Minibinder variants against a YopX protein domain

The starting design was an 85-residue minibinder set against a YopX protein domain-containing protein, possibly just one domain of it. Nothing here was made or tested in a lab: the structures and outcomes are all predictions.

Target sequence: MSEMYGWIITKDVLFEKGDHREWETDETGTMGGHNTTFTKEDILKGVTFQMYDDDMNLYYEGKIIGDYDGFEPLDDFGMPNAGCTSIWYDGKRL

Starting binder sequence: QVAVMLDEEDVYLRLPLPRPRPGEDDPAEDVEVRVPGDPPRVIRVRRFSDGRVEAELRGEVRVRVNRNPAATPAYVRFPREAFAQ

This is the structural model for those sequences.
């Protein structure tokens, strides 16, 4: 049971490459969480994650802090917003 | 349910949206999201059949094209002054 967590997208890899999305908002800086009073500065000191699609294309890099199980950035954002299917910590798929 | 986070420049919002209805030309209807405050602020959110989401607060419009057109949350940010009275 998560009580409080926060995450931030630190890099939108496809946008940075110019791989597309004309004019779509660059997701770098997008933040989410649950019951959080964490500031952006707090979250930026967190643990790094990466999110990929089924073809191992890297979509997002970000950071997370708090009482998390590790799937929260994927469930909150990566899957519903972009179709990411995996989240990785320290080079290992969760 | 709306999640609100802040930094020095912006207000960050997660707006839960219903799934889009296939085949419709116009947005199904506006979703009004109330942000707590005094006075409370109302954000009007529209989802279009092509996957565009528009969020409007006091004439400030933010437009997104979600990578997944069926996305159910909309993550938007407005400058803090858009919430000033």
């Amino acid at each position: 049971m998560s009580e409080m967590y926060g995450w931030i997208i630190t890099k939108d890899v496809l946008f940075e490459k110019g791989d597309h999305r004309e004019w779509e908002t660059d997701e770098t800086g997008t933040m989410g969480g649950h019951n959080t009073t964490f500031t952006k500065e707090d979250i930026l000191k967190g643990v790094t994650f990466q999110m990929y699609d089924d073809d191992m294309n890297l979509y997002y890099e970000g950071k997370i802090i708090g009482d998390y199980d590790g799937f929260e950035p994927l469930d909150d954002f990566g899957m519903p917003n972009a179709g990411c299917t995996s989240i990785w910590y320290d080079g290992k798929r969760l | 349910q709306v999640a609100v986070m802040l930094d020095e420049e912006d207000v960050y919002l997660r707006l839960p949206l219903p799934r889009p209805r296939p085949g419709e030309d116009d947005p199904a209807e506006d979703v009004e999201v109330r942000v707590p405050g005094d006075p409370p602020r109302v954000i009007r959110v529209r989802r279009f059949s092509d996957g565009r989401v528009e969020a409007e607060l006091r004439g400030e419009v933010r437009v997104r094209v979600n990578r997944n057109p069926a996305a159910t949350p909309a993550y938007v940010r407005f400058p803090r002054e858009a919430f000033a009275q």

The binder lay against the target mainly through a loop and the strand after it. In the loop, V65 rested on target W23 and E24, while R67 formed a salt bridge with target D12, hydrogen-bonded to Y60 and lay against L14, Y59 and A82. Binder N68, A71 and P73 lined target P80–A82. On the strand, Y75 sat against target W7, T30 and F77, and farther off, binder M5 and Y12 met target M31. Below, the template means the best design so far, and all replacements are in the binder.

1. With R64Q and N66P, the binder was predicted to bind much more strongly. At the strand position 64, a salt bridge with target E27 gave way to a hydrogen bond with it and contact with T25. In the loop, N66 had only grazed target N81, whereas P66 made a backbone hydrogen bond to target R21. Binder R67 also gained a backbone bond with target N81. Proline may have steadied the loop, though the two replacements were not separated. This variant became the template.

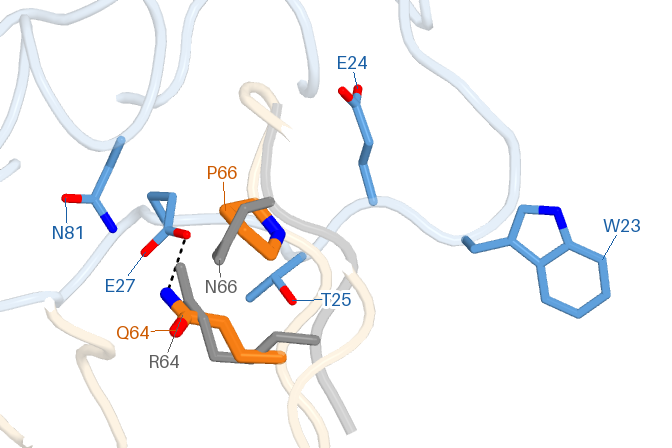
R64Q and N66P with target W23, E24, T25, E27 and N81; old side chains are gray, new ones orange and target residues blue. In every panel, a dashed line is a polar contact in that particular model; the text follows the consensus of the predictions, so the two can differ.

2. For D7V with R14V, the prediction was a large setback. Loop residue D7 had formed a salt bridge with target K40, and strand residue R14 had just reached target D76. The variant could not be placed reliably on the target. Losing charges that complemented the target may have mattered, but neither replacement could be blamed alone.

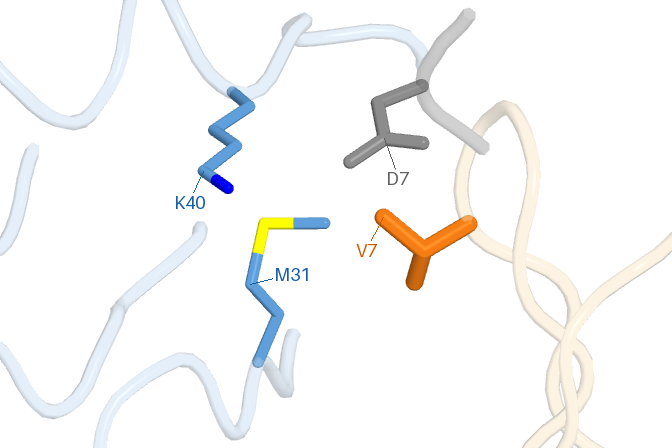
D7V laid onto the earlier design's pose, with target M31 and K40.

3. V65F and A71F came next, and together badly hurt predicted binding. V65 had rested on target W23 and E24, with its backbone bonded to T25, and A71 had touched target N81. No dependable binding arrangement emerged. One or both rigid rings may have fitted poorly into the loop.

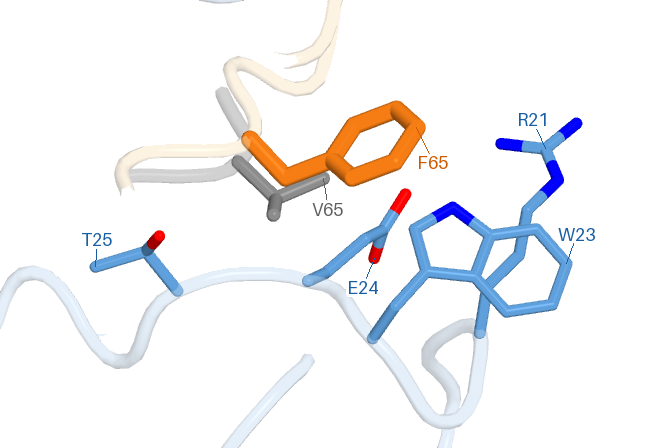
V65F with target R21, W23, E24 and T25.

4. The D7K, Y75E variant was predicted to perform far worse than the template. Its position on the target was uncertain. Lysine put a positive charge where D7 had paired with target K40. Glutamate removed a ring that had lain against target W7, T30, F77 and N81, and brought an acid near target D76, whose backbone the tyrosine had bonded to. Either could have been costly.

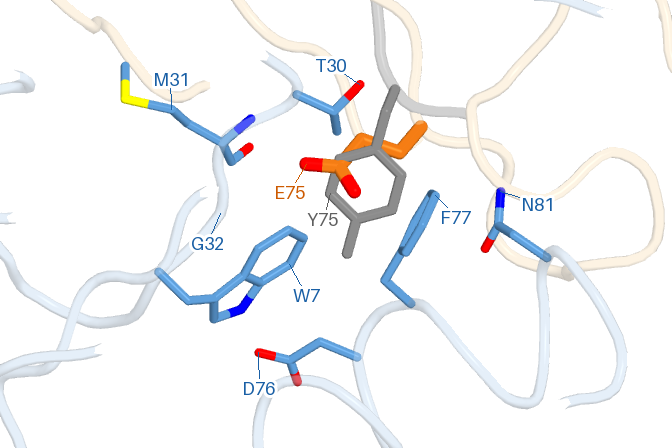
Y75E laid onto the earlier design's pose, with target W7, T30, D76, F77 and N81.

5. With P73I, the binder was expected to bind more strongly. Isoleucine kept the proline's backbone hydrogen bond to target N81 and added side-chain contact with P80 and N81. A branched, nonpolar residue suits a strand and probably covered the target's proline better. Binder R14 also settled against target D76, although binder R67 and N68 lost bonds to the target backbone. P73I was carried forward.

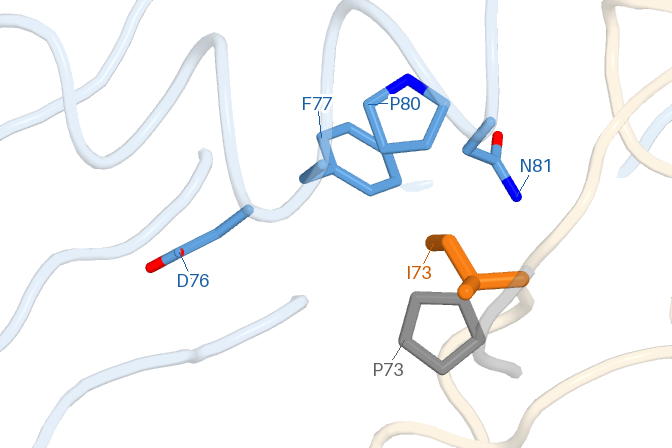
P73I with target D76, F77, P80 and N81.

6. For V65R, the computed result was a large setback. Valine had lain against target W23 and E24 and bonded to T25 through its backbone, and the arginine variant found no reliable placement. This template apparently did not accommodate the long, charged side chain, for reasons the contacts did not show.

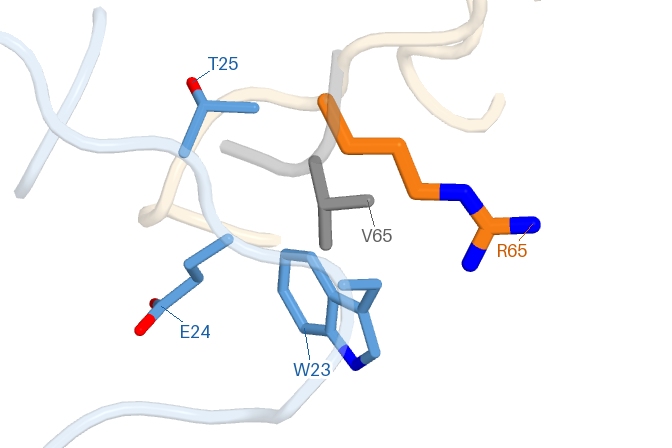
V65R with target W23, E24 and T25.

7. V4N, on the first strand, hurt predicted binding. Valine had sat against target G32, whereas asparagine only skimmed G32 through N35. Binder Y75 gained contact with target G32 but lost its bond to the D76 backbone. A small nonpolar group probably lay better against the flat glycine surface than an amide did. V4 stayed.

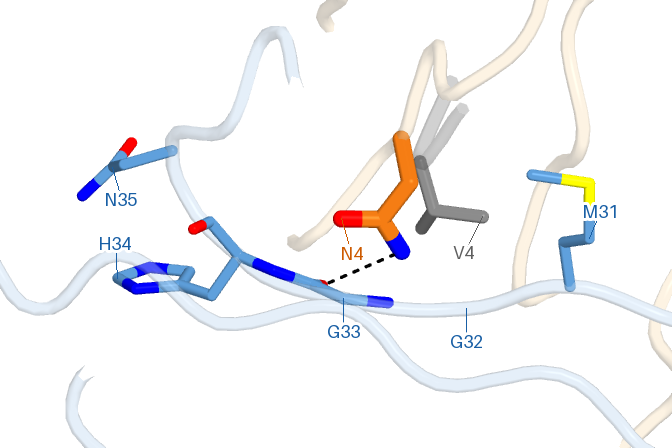
V4N with target M31, G32, G33, H34 and N35.

8. The A71S, Y75F variant performed far worse than the template in the prediction. Serine exchanged contact with target N81 for a hydrogen bond to the P80 backbone. Phenylalanine still met target W7 and F77 and touched D76, but lost T30, M31 and the bond to the D76 backbone. Binder T72 also lost its backbone bond with target P80. The missing hydroxyl may have let the ring shift, though the serine could also have been responsible.

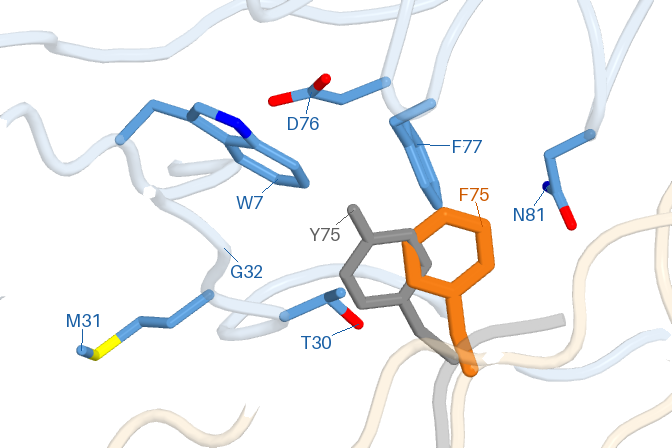
Y75F with target W7, T30, M31, D76 and F77.

9. Given R14Q and R77H, the binder was predicted to bind less strongly. R14 had lain against target D76 and bonded to its backbone, while glutamine turned to target G32 and G33. Strand residue R77 had brushed target T28–T30, and histidine held no lasting contact. Both replacements gave up reach and positive charge beside an acidic target, a plausible cost.

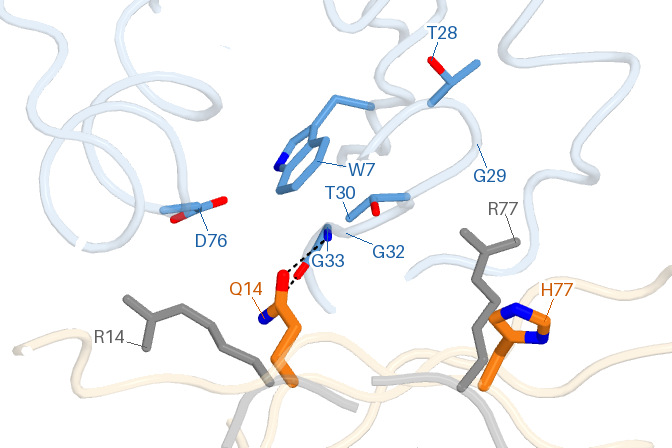
R14Q and R77H with target T28, G29, T30, G32, G33 and D76.

10. V65S with R77A amounted to a predicted setback. Serine kept the valine's contacts with target W23, E24 and T25 and added a hydrogen bond to the W23 backbone. Alanine lost the arginine's light touch on target T28–T30, and binder M5 came off target G32. The added bond evidently did not make up for what the pair gave away.

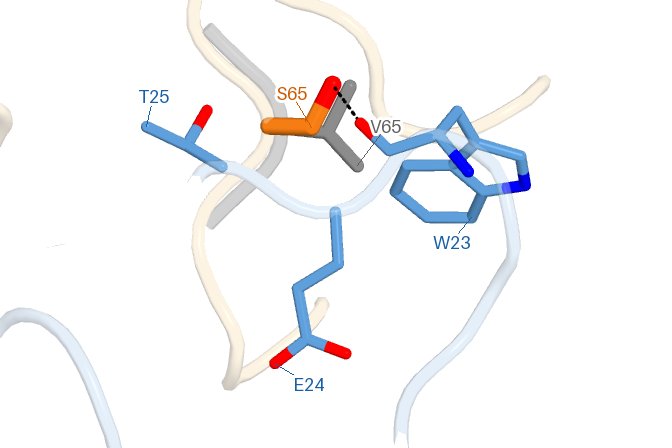
V65S with target W23, E24 and T25.

11. The next pair, D7T and R77K, hurt modelled binding. D7 had by now only been grazing target M31 and K40, and threonine settled against M31. Lysine kept the charge of R77 but had no stable contact, and binder Y75 lost its bond to the target D76 backbone. Charge alone may not have sufficed at 77, though D7T clouded that reading.

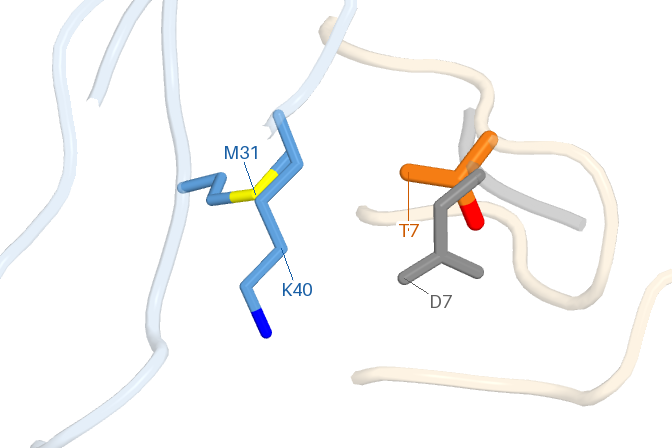
D7T with target M31 and K40.

12. The Y12K, Y75W variant was predicted to fall far short of the template. Strand residue Y12 had rested on target M31, and Y75 had fitted against target W7, T30, M31 and F77. With both replaced, the binder could not be positioned with any certainty. Tryptophan may have been too bulky, or lysine unwelcome near target K40.

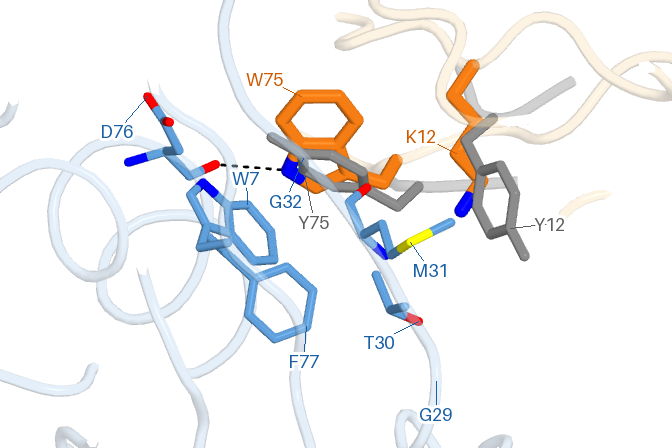
Y75W and Y12K with target W7, T30, M31, D76 and F77.

13. With P66T, the binder was expected to bind much less strongly. Both residues only brushed target N81, but binder R67 lost contact with target E24, and binder Y75 with target M31. So large an effect with so little direct contact suggested that proline worked by holding the loop in shape. P66 stayed.

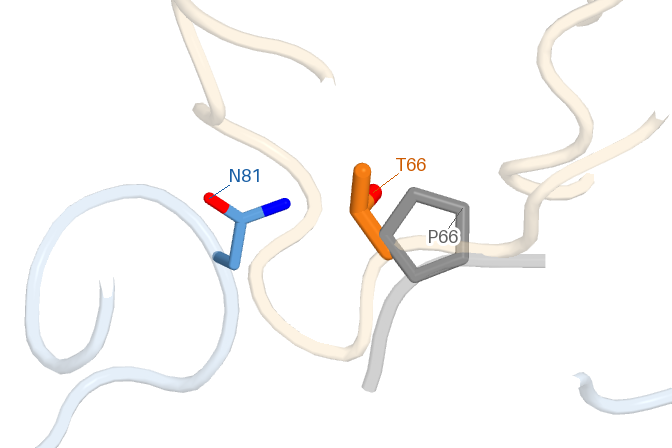
P66T with target N81.

14. For I73Q, the prediction was a setback. Glutamine kept the backbone bond to target N81 and added a hydrogen bond to the D76 backbone, but gave up the isoleucine's close fit against P80 and N81. Binder R14 lost target D76, and binder A71 lost target N81. Nonpolar coverage seemed to be worth more here than the new bond.

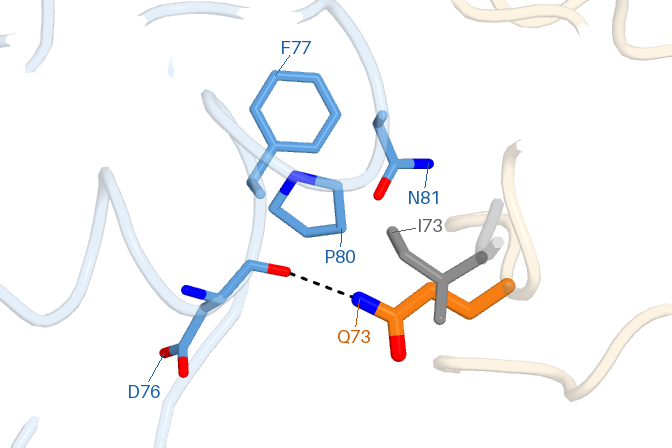
I73Q with target D76, F77, P80 and N81.

15. V63R, on the strand leading into the loop, helped predicted binding. Arginine, like valine, hardly reached target T25, and binder R67 lost contact with target E24, so the contacts did not explain the gain. Longer-range attraction to the acidic target stretch E22–E27 was one possibility. V63R entered the template.

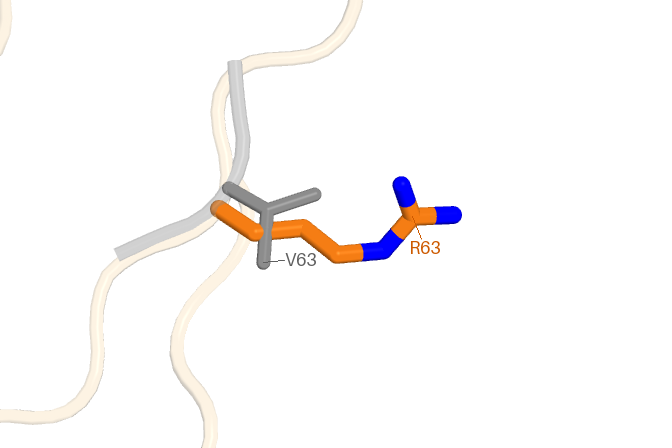
V63R, with no target residue close enough to be drawn.

16. The Y12R variant was computed to perform far worse than the template. Tyrosine had rested on target M31 and hydrogen-bonded to K40, while arginine kept no lasting contact. Repulsion from target K40 was a possible cause, and would also fit the earlier variant carrying lysine here.

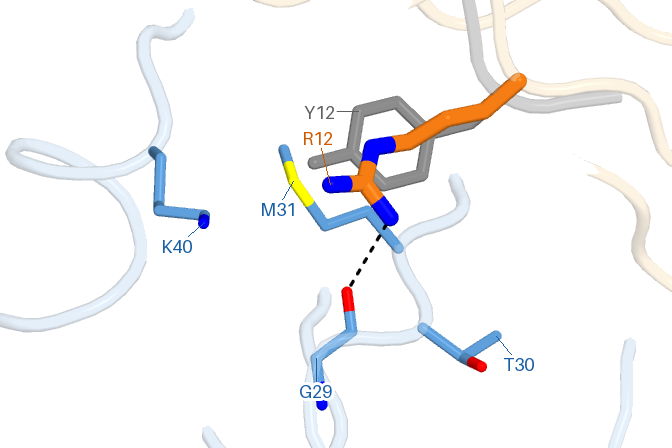
Y12R with target G29, T30, M31 and K40.

17. With Y12N and V65R, the binder was predicted to bind more strongly. The neutral N12 gave up the bond to target K40 and only skimmed G29 and M31. R65 kept contact with target W23 and E24 and exchanged the bond to T25 for bonds to the E22 and W23 backbone. It also lay against target R21, despite their like charges. Binder F48, R52 and R63 all gained contact with target W23. V65R alone had fared very poorly in variant 6, so its effect probably depended on R63, N12 or both. Both replacements were carried forward.

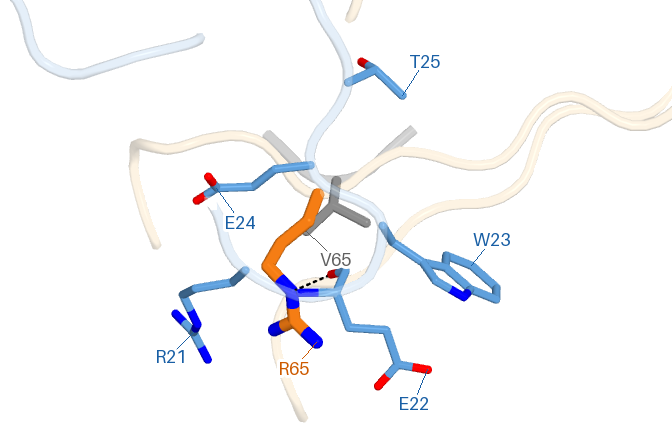
V65R with target R21, E22, W23, E24 and T25.

18. R77K on its own was a predicted setback. Arginine had lain on target G29 and bonded to the T28 backbone, whereas lysine bonded only to the G29 backbone. Binder F48 and R63 also came away from target W23. Since the charge was unchanged, arginine's reach and flat guanidinium group probably mattered, consistent with the earlier variants at 77.

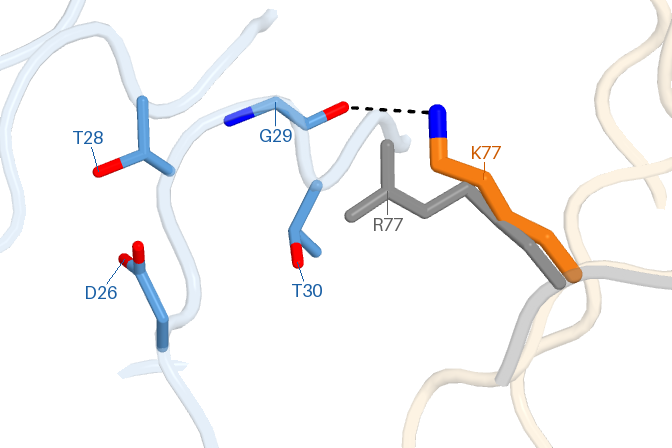
R77K with target D26, T28, G29 and T30.

19. R65K hurt predicted binding. Lysine stayed on target W23 and made a backbone bond to T25, but lost the arginine's contacts with R21, E22 and E24. Binder F48 also left target W23. Arginine's broader end group seemed better able to span this loop of the target, and R65 stayed.

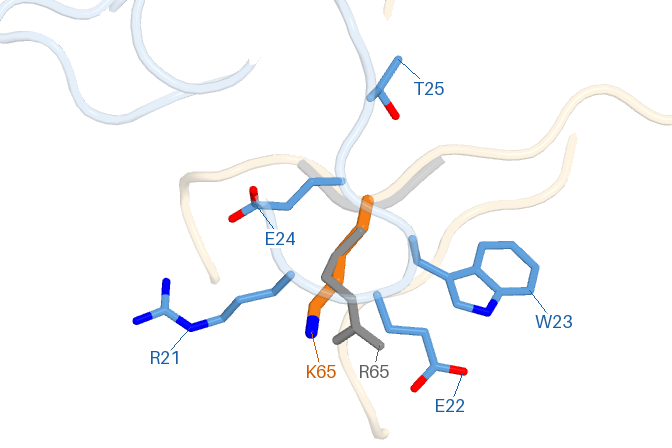
R65K with target R21, E22, W23, E24 and T25.

The best design was variant 17, which carried Y12N, V63R, R64Q, V65R, N66P and P73I. It was predicted to bind far better than the start, with a confidently modelled interface.

Final binder sequence: QVAVMLDEEDVNLRLPLPRPRPGEDDPAEDVEVRVPGDPPRVIRVRRFSDGRVEAELRGEVRRQRPRNPAATIAYVRFPREAFAQ

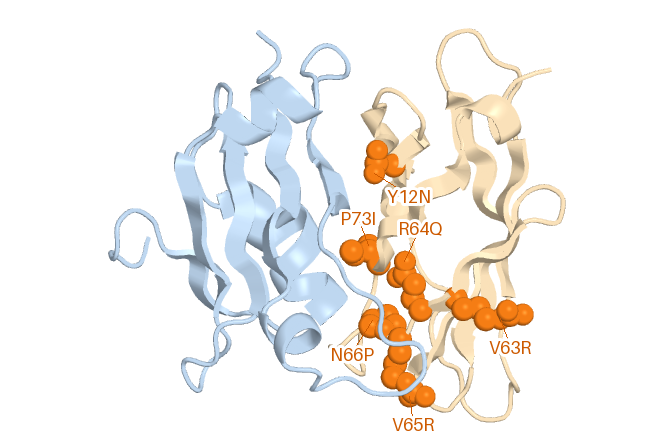
The final complex, with the target pale blue, the binder pale orange and side chains that differ from the start as orange spheres.

Against this target, the predictions favored an interface carried by binder positions 63–77. Proline at 66 appeared to shape the loop, from which R67, never varied, paired with target D12 and E24. Target P80 and N81 were best served by nonpolar isoleucine at 73, and the patch of W7, T30, M31 and F77 by tyrosine at 75, although 75 was only replaced alongside other positions. Target W23 was surrounded by binder F48, R52, E54, R63 and R65, with arginine at 65 favored only once R63 and N12 were present. Arginine also suited 77, against target T28 and G29, and probably 14, beside target D76. The predictions argued against positive charge at 12, a polar amide at 4 or 73, giving up the proline at 66, and substituting lysine for arginine at 65 or 77.